Design review of an antibody Fv against Rv0494

The target is the HTH gntR-type domain of Rv0494, an uncharacterized HTH-type transcriptional regulator from Mycobacterium tuberculosis.

Target sequence, whose residues carry no prefix: QRVDERIATTIADAILDGVFPPGSTLPPERDLAERLGVNRTSLRQGLARLQQMGLIEVRHGSGSVVRDP

Starting Fv, with heavy (H:) and light (L:) chains each numbered sequentially: VH: EVQLVQSGAEVKKPGASVKVSCKASGYTFTDNVMHWVRQAPGQGLEWIGGINPGVGEAFYRRKFQGRVTMTADTSTSTVYMELSSLRSEDTAVYYCARIDYLGPPPSAYWGQGTLVTVSS VL: DVQVTQSPSSLSASVGDRVTITCRSSQSVKHLGGFNRLSWYLHKPGKAPQLLIYEASRRASGVPDRFSGSGSGTDFTLTISSLQPEDFATYYCQQHLFKSWTFGQGTKVEIK

Predicted structure:
């Protein structure tokens, strides 16, 4: 399984369980990458997958916002 | 080390309320959901609901809606589950549980359980 | 409401046996992106439940490789390839498609 797919799955699990509620902002990319043990490039690819899935939306310079499912 | 330590056993009469506590340590209390699950004698595991202490959002299984209240005290890193209008069928071991989805791999942490006995 | 039904409700087995437990959900537990929101737990009297499998087929931390999970959508299987003395317990499948959880009724694995 690709690293970006695993990252997307992991964060999706947290979102769907309510750890990151709709309307909230995910932790900064640097913090997320550290917590997941991945580099920032892989994290960004994972976040792109989450956006394609409709689970998050990137906001101008401020990070990703969790969408209402 | 993640620990979930629950309050001690309770004996209650029908119609009373019970409030079980779950004190969390070893992780960022506000970055997680705390779930509550019970097991009545001879029965399986039954989910009651959960709470996100960071935003104070609680959500309950429909069966318990109106009888259960979950709250969190961030100053003591403690979650509470209060069940009212107790009946004999509410006799069970009550567990708090947390899933760490961001740890590679995900891990589940459960409290030691709290026996609540409802008897006349 | 997502209902989850396990089969069998109980079984008797010997150390070394291959054990198979099935779990069926009343509706698909596969979310957007193809994630199966189904987990398996082990539970012994007097102890807290232990997570064995998440996302239908991934072993949780510290879980021996004799435990494996398979399936997708609505039909799932937990397999113990060679039963050990510590594996006599009750096993639960659990759906968690969204915030709510549903446990199956349990499968008690007893020593023959």
């Amino acid at each position: 399984q690709r690293v970006d797919e695993r990252i997307a799955t992991t964060i999706a699990d947290a979102i769907l369980d309510g750890v990151f509620p709709p309307g909230s902002t995910l932790p900064p990319e640097r913090d997320l990458a550290e917590r997941l043990g991945v580099n920032r490039t892989s994290l960004r690819q994972g976040l792109a997958r989450l956006q394609q899935m409709g689970l998050i939306e990137v906001r101008h310079g401020s990070g990703s916002v969790v969408r209402d499912p | 080390e993640v620990q979930l330590v629950q309050s001690g056993a309770e004996v209650k009469k029908p119609g009373a309320s019970v409030k079980v506590s779950c004190k969390a340590s070893g992780y960022t209390f506000t970055d997680n959901v705390m779930h509550w699950v019970r097991q009545a004698p001879g029965q399986g595991l039954e989910w009651i609901g959960g709470i996100n202490p960071g935003v104070g959002e609680a959500f309950y299984r429909r069966k318990f809606q109106g009888r259960v209240t979950m709250t969190a005290d961030t100053s003591t890193s403690t979650v509470y589950m209060e069940l009212s209008s107790l009946r004999s069928e509410d006799t069970a071991v009550y567990y708090c549980a947390r899933i760490d989805y961001l740890g590679p791999p995900p891990s589940a942490y459960w409290g030691q359980g709290t026996l609540v006995t409802v008897s006349s | 409401d997502v209902q989850v039904t396990q089969s069998p409700s109980s079984l008797s087995a010997s150390v070394g046996d291959r054990v198979t437990i099935t779990c069926r959900s009343s509706q698909s537990v596969k979310h957007l992106g193809g994630f199966n929101r189904l987990s398996w737990y082990l539970h012994k009297p007097g102890k807290a439940p232990q997570l064995l499998i998440y996302e239908a087929s991934r072993r949780a931390s510290g879980v021996p490789d004799r435990f494996s999970g398979s399936g997708s959508g609505t039909d799932f299987t937990l397999t113990i390839s060679s039963l050990q003395p510590e594996d006599f317990a009750t096993y639960y499948c659990q759906q968690h498609l969204f915030k709510s959880w549903t446990f199956g009724q349990g499968t008690k694995v007893e020593i023959k």

All structures and binding effects described here are computed predictions, not measurements.

Round 1 tests L:Leu32Trp in CDR-L1. Benchmarked against the starting design, the first incumbent, the variant ranks about equally for predicted binding. Leucine rests against target Met53, whereas tryptophan hydrogen bonds to that residue's backbone and reaches Leu55. Elsewhere, H:Val55 loses touch with Pro21. The larger side chain brings no net advantage, so leucine stays.

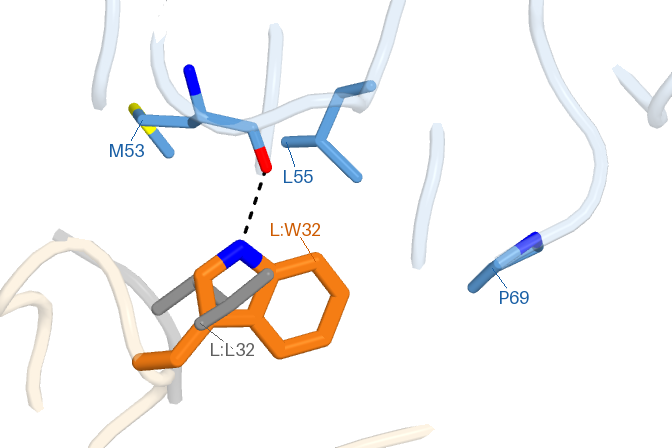
L:Leu32Trp beside target Met53 and Leu55, with the old side chain gray, the new one orange and target residues blue. In every panel, a dashed line is a polar contact in that particular model; the text follows the consensus of the predictions, so the two can differ.

Round 2 tries L:Arg37Tyr, also in CDR-L1, and the bottom line is essentially unchanged predicted binding. Arginine forms a salt bridge with target Asp13 and lies against Leu16. Tyrosine gives up the charge pair but covers Ala12, Asp13 and Leu16, while L:Glu55 gains a hydrogen bond to Thr9. These gains may offset the lost bridge. The incumbent stands.

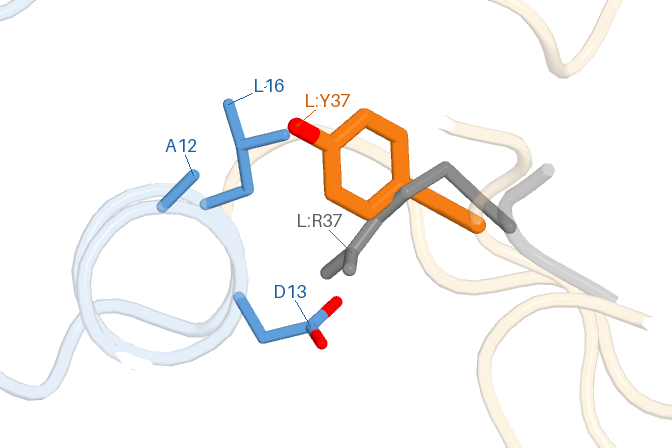
L:Arg37Tyr with target Ala12, Asp13 and Leu16.

Round 3 makes L:Phe35Ile in the same loop. As far as modelled binding goes, it is roughly neutral. The phenyl ring spans target Thr9, Ala12 and Met53, of which the smaller isoleucine keeps only Thr9. Heavy-chain contacts shift too: H:Asp31 loses its salt bridge to Arg35, while H:Phe29 settles against Phe20, Pro27 and Arg35, perhaps in compensation. The mutation is not kept.

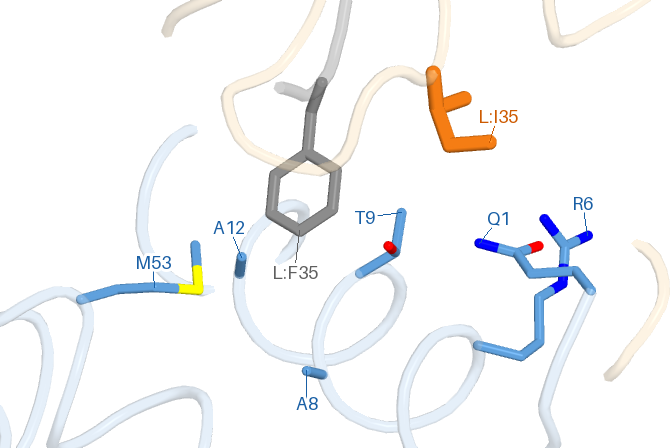
L:Phe35Ile among target residues including Thr9, Ala12 and Met53.

Round 4 moves to CDR-H2 with H:Val55Met, which ranks slightly below the incumbent for predicted binding. Both side chains touch target Pro21, so the longer, more flexible methionine finds no new partner. Across the interface, L:Phe35 trades Met53 for Asp13. The contacts give no clear cause for the small decline, and valine remains.

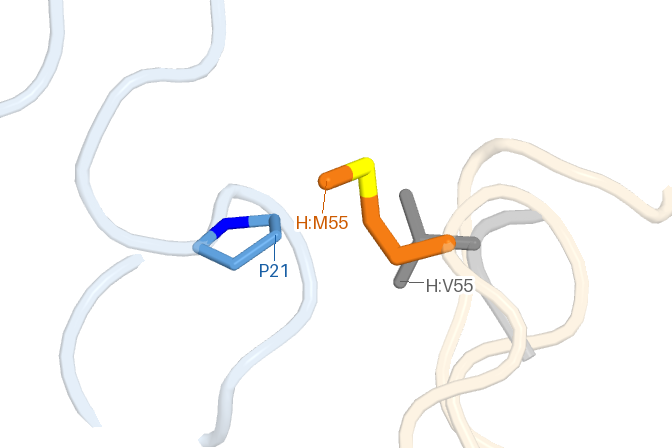
H:Val55Met next to target Pro21.

Round 5 tests L:Leu32Tyr, and the upshot is about the same computed binding. Tyrosine retains leucine's contact with target Met53 and adds Leu55. Its neighbours rearrange, with L:His31 gaining a hydrogen bond to Asp13 and L:Phe35 leaving Ala12 and Met53. As with tryptophan, an aromatic ring here seems to redistribute contacts without net benefit, and the starting design holds.

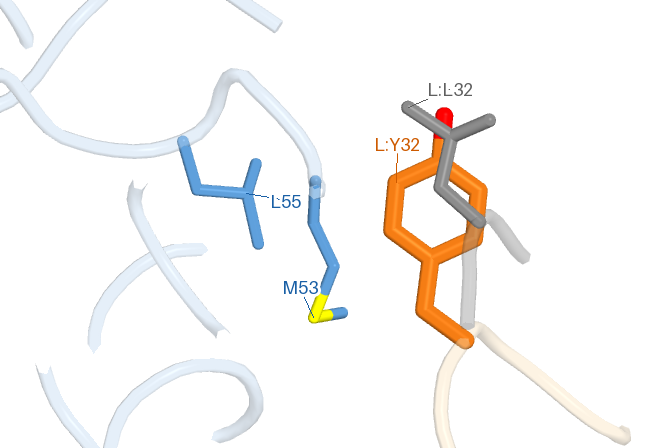
L:Leu32Tyr with target Met53 and Leu55.

Round 6 combines L:His96Arg + L:Lys99Gly in CDR-L3. For predicted binding to the target, the pair is beneficial. Histidine has no stable target contact, but the longer, positively charged arginine forms a salt bridge with Asp13. Glycine gives up lysine's packing against Asp17 and Gly18 while preserving the backbone hydrogen bond to Leu16, which needs no side chain. The new bridge is a plausible cause, though neither mutation is tested alone. Both enter the new incumbent.

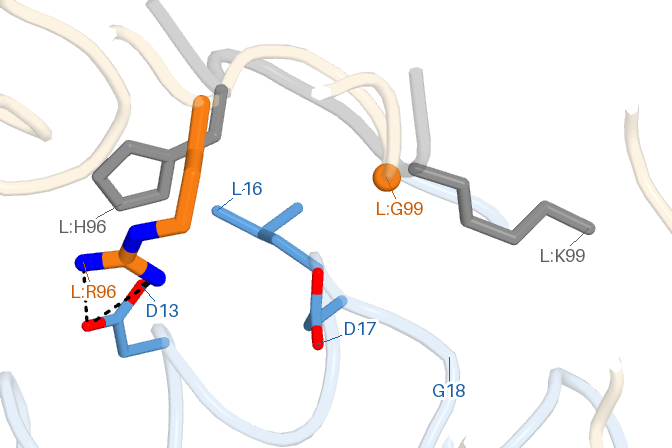
L:His96Arg + L:Lys99Gly with target Asp13, Leu16, Asp17 and Gly18.

Round 7 applies H:Leu102Phe + H:Pro106Arg + L:His31Phe, across CDR-H3 and CDR-L1. Set against the incumbent, this variant ranks higher for modelled binding. H:Phe102 keeps leucine's contacts with target Phe20 and Leu36 and extends to target Thr10, Leu32 and Arg35. Neither H:Pro106 nor L:His31 engages the target steadily in the incumbent. Their replacements do: H:Arg106 adds another salt bridge to Asp13, and L:Phe31 lies on the hydrophobic side chains of Leu16 and Leu55. Both charge pairing and nonpolar burial could contribute, and this round cannot separate them. All three mutations are carried forward.

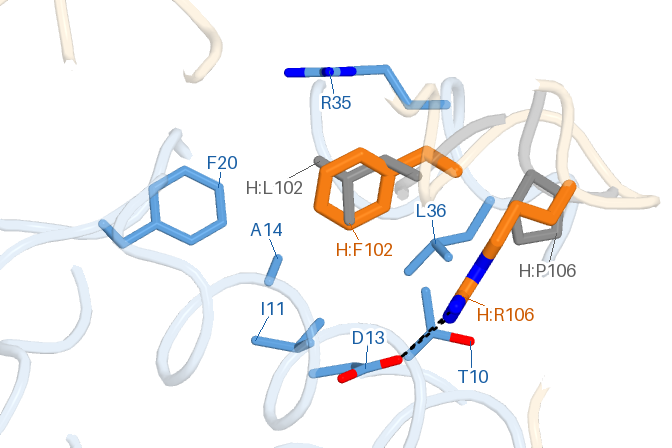
H:Leu102Phe + H:Pro106Arg with target residues including Thr10, Asp13, Phe20, Arg35 and Leu36.

Round 8 tries H:Phe102Leu + H:Pro105His + L:Phe35Tyr, and the net result is little change in predicted binding. H:Leu102 covers less of the target than phenylalanine but keeps Arg35 and Leu36, adding a backbone hydrogen bond to the latter. Position H:105 makes no lasting contact as either residue. L:Tyr35 retains Thr9 and Asp13 but loses Ala12. The combination appears tolerated, though it is not adopted.

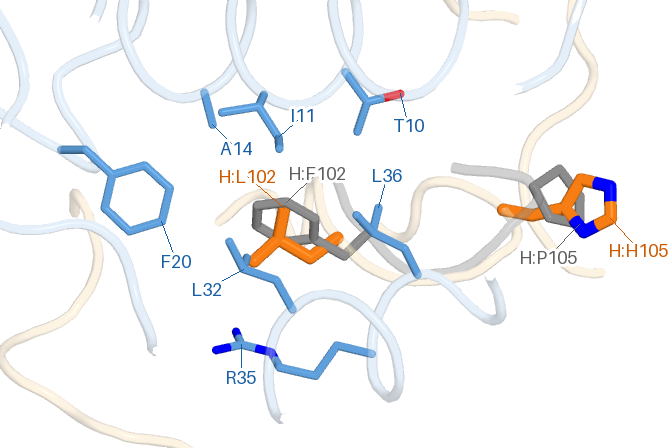
H:Phe102Leu + H:Pro105His with target residues including Phe20, Arg35 and Leu36.

Round 9 tests H:Pro104Leu + H:Arg106Pro + L:Phe35Tyr. Where predicted binding is concerned, the set is strongly detrimental. H:Pro104 only grazes target Leu36, and its replacement contacts Arg6. Proline at H:106 removes that position's salt bridge to Asp13. The ring at L:35 leaves Thr9, Ala12 and Asp13 for Met53.

Since the same tyrosine is tolerated in round 8, suspicion falls on CDR-H3. The lost bridge is the simplest explanation, but moving prolines may also reshape the loop, so no single mutation can take the blame. The incumbent is retained.

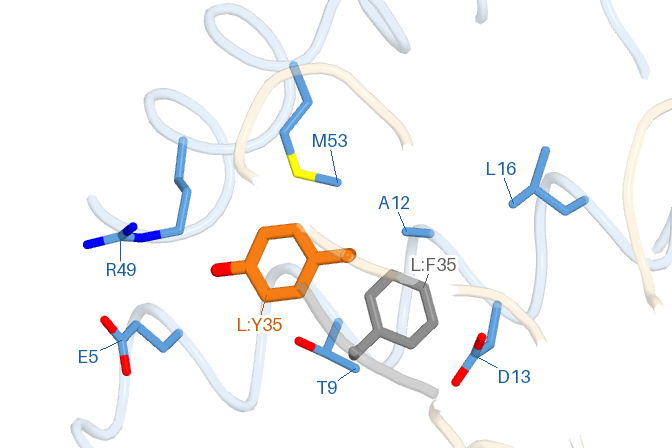
L:Phe35Tyr with target residues including Thr9, Ala12, Asp13 and Met53.

Round 10 pairs H:Asn52Ser + L:Phe31Trp, and the variant ranks about level with the incumbent for computed binding. In CDR-H2, asparagine hydrogen bonds to the backbone of target Gly18 and Val19, whereas the shorter serine simply touches Pro21. Tryptophan keeps phenylalanine's Leu16 and Leu55 contacts and adds Ala12 and Met53. Wider packing may balance the lost hydrogen bonding, or both changes may matter little. Neither is kept.

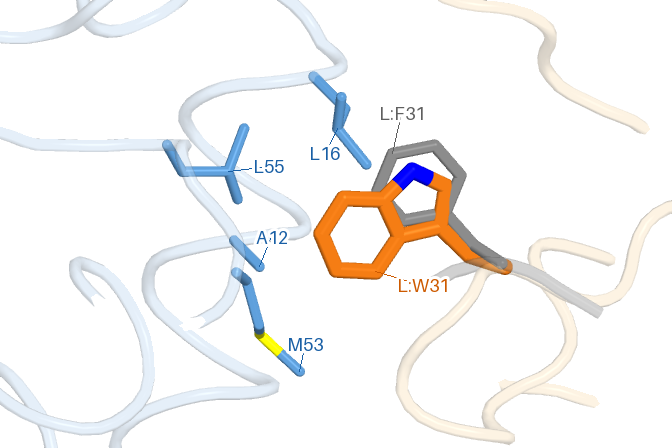
L:Phe31Trp with target Ala12, Leu16, Met53 and Leu55.

Round 11 takes H:Phe102Leu alone, and the bottom line is that predicted binding is largely unaffected. Leucine loses target Thr10 and Leu32 but holds Phe20, Arg35 and Leu36. A medium-sized hydrophobic side chain therefore seems sufficient on this patch, which suggests that the gain in round 7 owes more to H:Arg106, L:Phe31 or both. Phenylalanine stays in the incumbent.

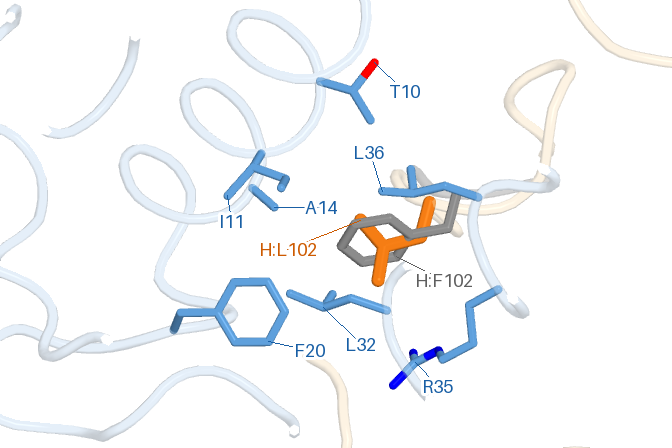
H:Phe102Leu with target residues including Thr10, Phe20, Leu32, Arg35 and Leu36.

Round 12 makes H:Asn32Asp in CDR-H1. In terms of expected binding, it is slightly beneficial. Asparagine only brushes target Val19, and aspartate sits at the fringe of both Val19 and Arg35. No salt bridge forms at this position, but a negative charge near Arg35 may supply a weak attraction. L:Leu32 also picks up Met53. The variant becomes the incumbent.

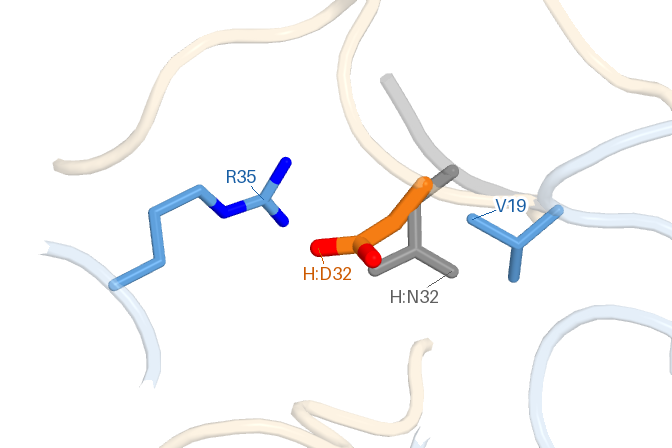
H:Asn32Asp near target Val19 and Arg35.

Round 13 tests L:Trp101Arg in CDR-L3. Compared with the incumbent, it ranks about equally for predicted binding. Tryptophan's hydrogen bond to target Asp17 becomes a salt bridge, and L:Arg37 also pairs with Asp17, but H:His35 loses its hydrogen bond there. The carboxylate seems to exchange partners with no overall gain, and tryptophan remains.

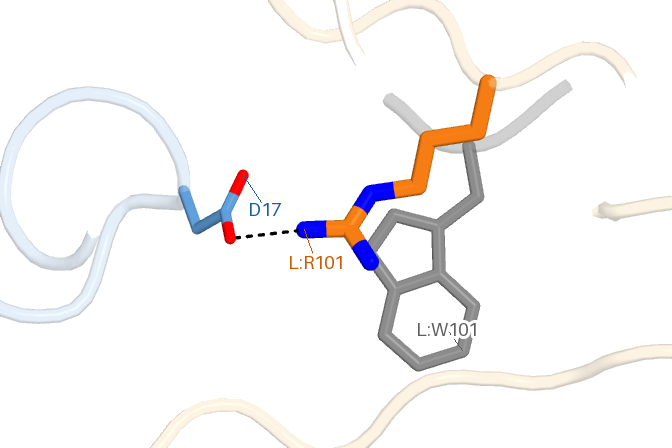
L:Trp101Arg beside target Asp17.

Round 14 tries L:Lys30Leu in CDR-L1, and the verdict is slightly improved modelled binding. Neither residue has a persistent target contact. Elsewhere, H:Phe102 gains Ala14, while L:Arg58 comes close to the similarly charged Arg6. These contacts do not clearly explain the result, which may reflect an indirect effect on loop shape or charge. Leucine is carried forward.

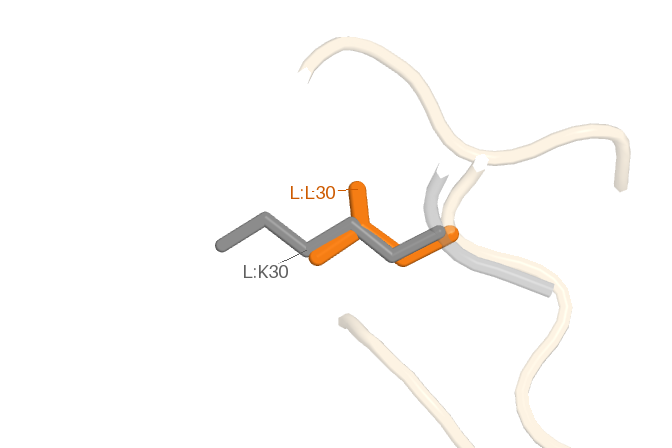
L:Lys30Leu, with no target residue close enough to be drawn.

Round 15 combines H:His35Lys + L:Arg96Lys, in CDR-H1 and CDR-L3. As far as predicted binding goes, the pair is about neutral. Lysine at H:35 loses histidine's hydrogen bond and scarcely reaches target Asp17. L:Lys96 keeps the salt bridge to Asp13 and also bridges to Asp17, as does L:Arg37, while H:Asp31 loses its bridge to Arg35. The polar gains and losses plausibly cancel, and the incumbent is unchanged.

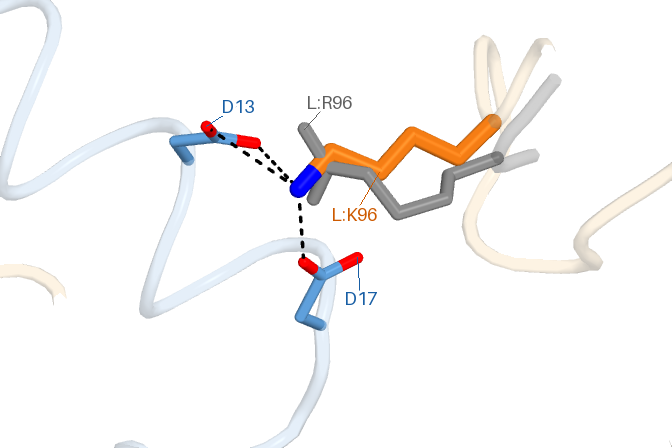
L:Arg96Lys with target Asp13 and Asp17.

Round 16 tests L:Phe35Trp, which ranks slightly lower than the incumbent for computed binding. Tryptophan keeps target Thr9 and Ala12, adds Met53, and replaces packing against Asp13 with a hydrogen bond. Despite some gains elsewhere, L:Leu32 loses Met53, H:Phe102 loses Ala14, and H:His35 no longer hydrogen bonds to Asp17. The bulkier ring may fit at the expense of the surrounding interface, so phenylalanine stays.

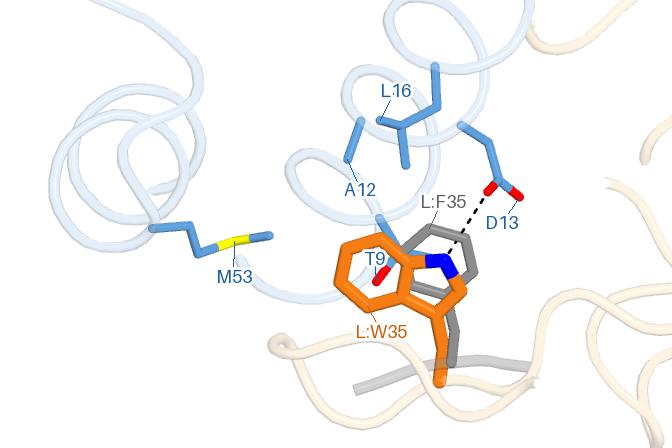
L:Phe35Trp with target Thr9, Ala12, Asp13, Leu16 and Met53.

The best design overall is the incumbent from round 14, carrying H:Asn32Asp + H:Leu102Phe + H:Pro106Arg + L:Lys30Leu + L:His31Phe + L:His96Arg + L:Lys99Gly. It ranks far above the start for predicted binding, and its interface is modelled with confidence.

Final sequence: VH: EVQLVQSGAEVKKPGASVKVSCKASGYTFTDDVMHWVRQAPGQGLEWIGGINPGVGEAFYRRKFQGRVTMTADTSTSTVYMELSSLRSEDTAVYYCARIDYFGPPRSAYWGQGTLVTVSS VL: DVQVTQSPSSLSASVGDRVTITCRSSQSVLFLGGFNRLSWYLHKPGKAPQLLIYEASRRASGVPDRFSGSGSGTDFTLTISSLQPEDFATYYCQQRLFGSWTFGQGTKVEIK

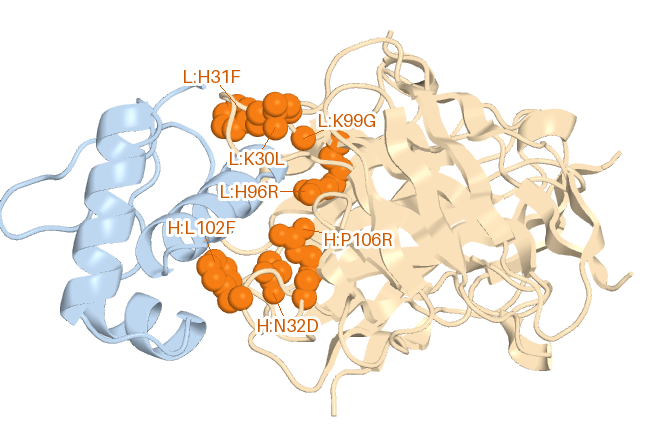
The whole final complex, with the target pale blue, the binder pale orange and side chains that differ from the start as orange spheres.

The predictions favor a binder that brings positive charge to target Asp13 and covers the nearby hydrophobic surface. L:Arg37, L:Arg96 and H:Arg106 all pair with Asp13, and both of the clearer improvements add one of these bridges, although always alongside other mutations. Asp17 takes hydrogen bonds from H:His35, H:Tyr101 and L:Trp101, and exchanging the histidine or tryptophan for a charged residue shows no predicted benefit in the variants tried.

For packing, the models favor an aromatic ring at L:31 over Leu16 and Leu55, and phenylalanine or leucine at H:102 against Phe20 and Leu36. Leucine suffices at L:32 beside Met53, as does phenylalanine at L:35 along Thr9 and Ala12. Aspartates at H:31 and H:32 suit Arg35. H:Val33 and H:Asn52 meet the Gly18 and Val19 loop, and glycine at L:99 is enough for the backbone bond to Leu16.

The predictions lean slightly against methionine at H:55, tryptophan at L:35 and lysine at L:30, and extra contacts from a larger ring are no assurance of a better rank. They weigh most heavily against the combination that removes H:Arg106 while also altering H:Pro104 and L:Phe35, so that arginine and its surrounding loop are best preserved.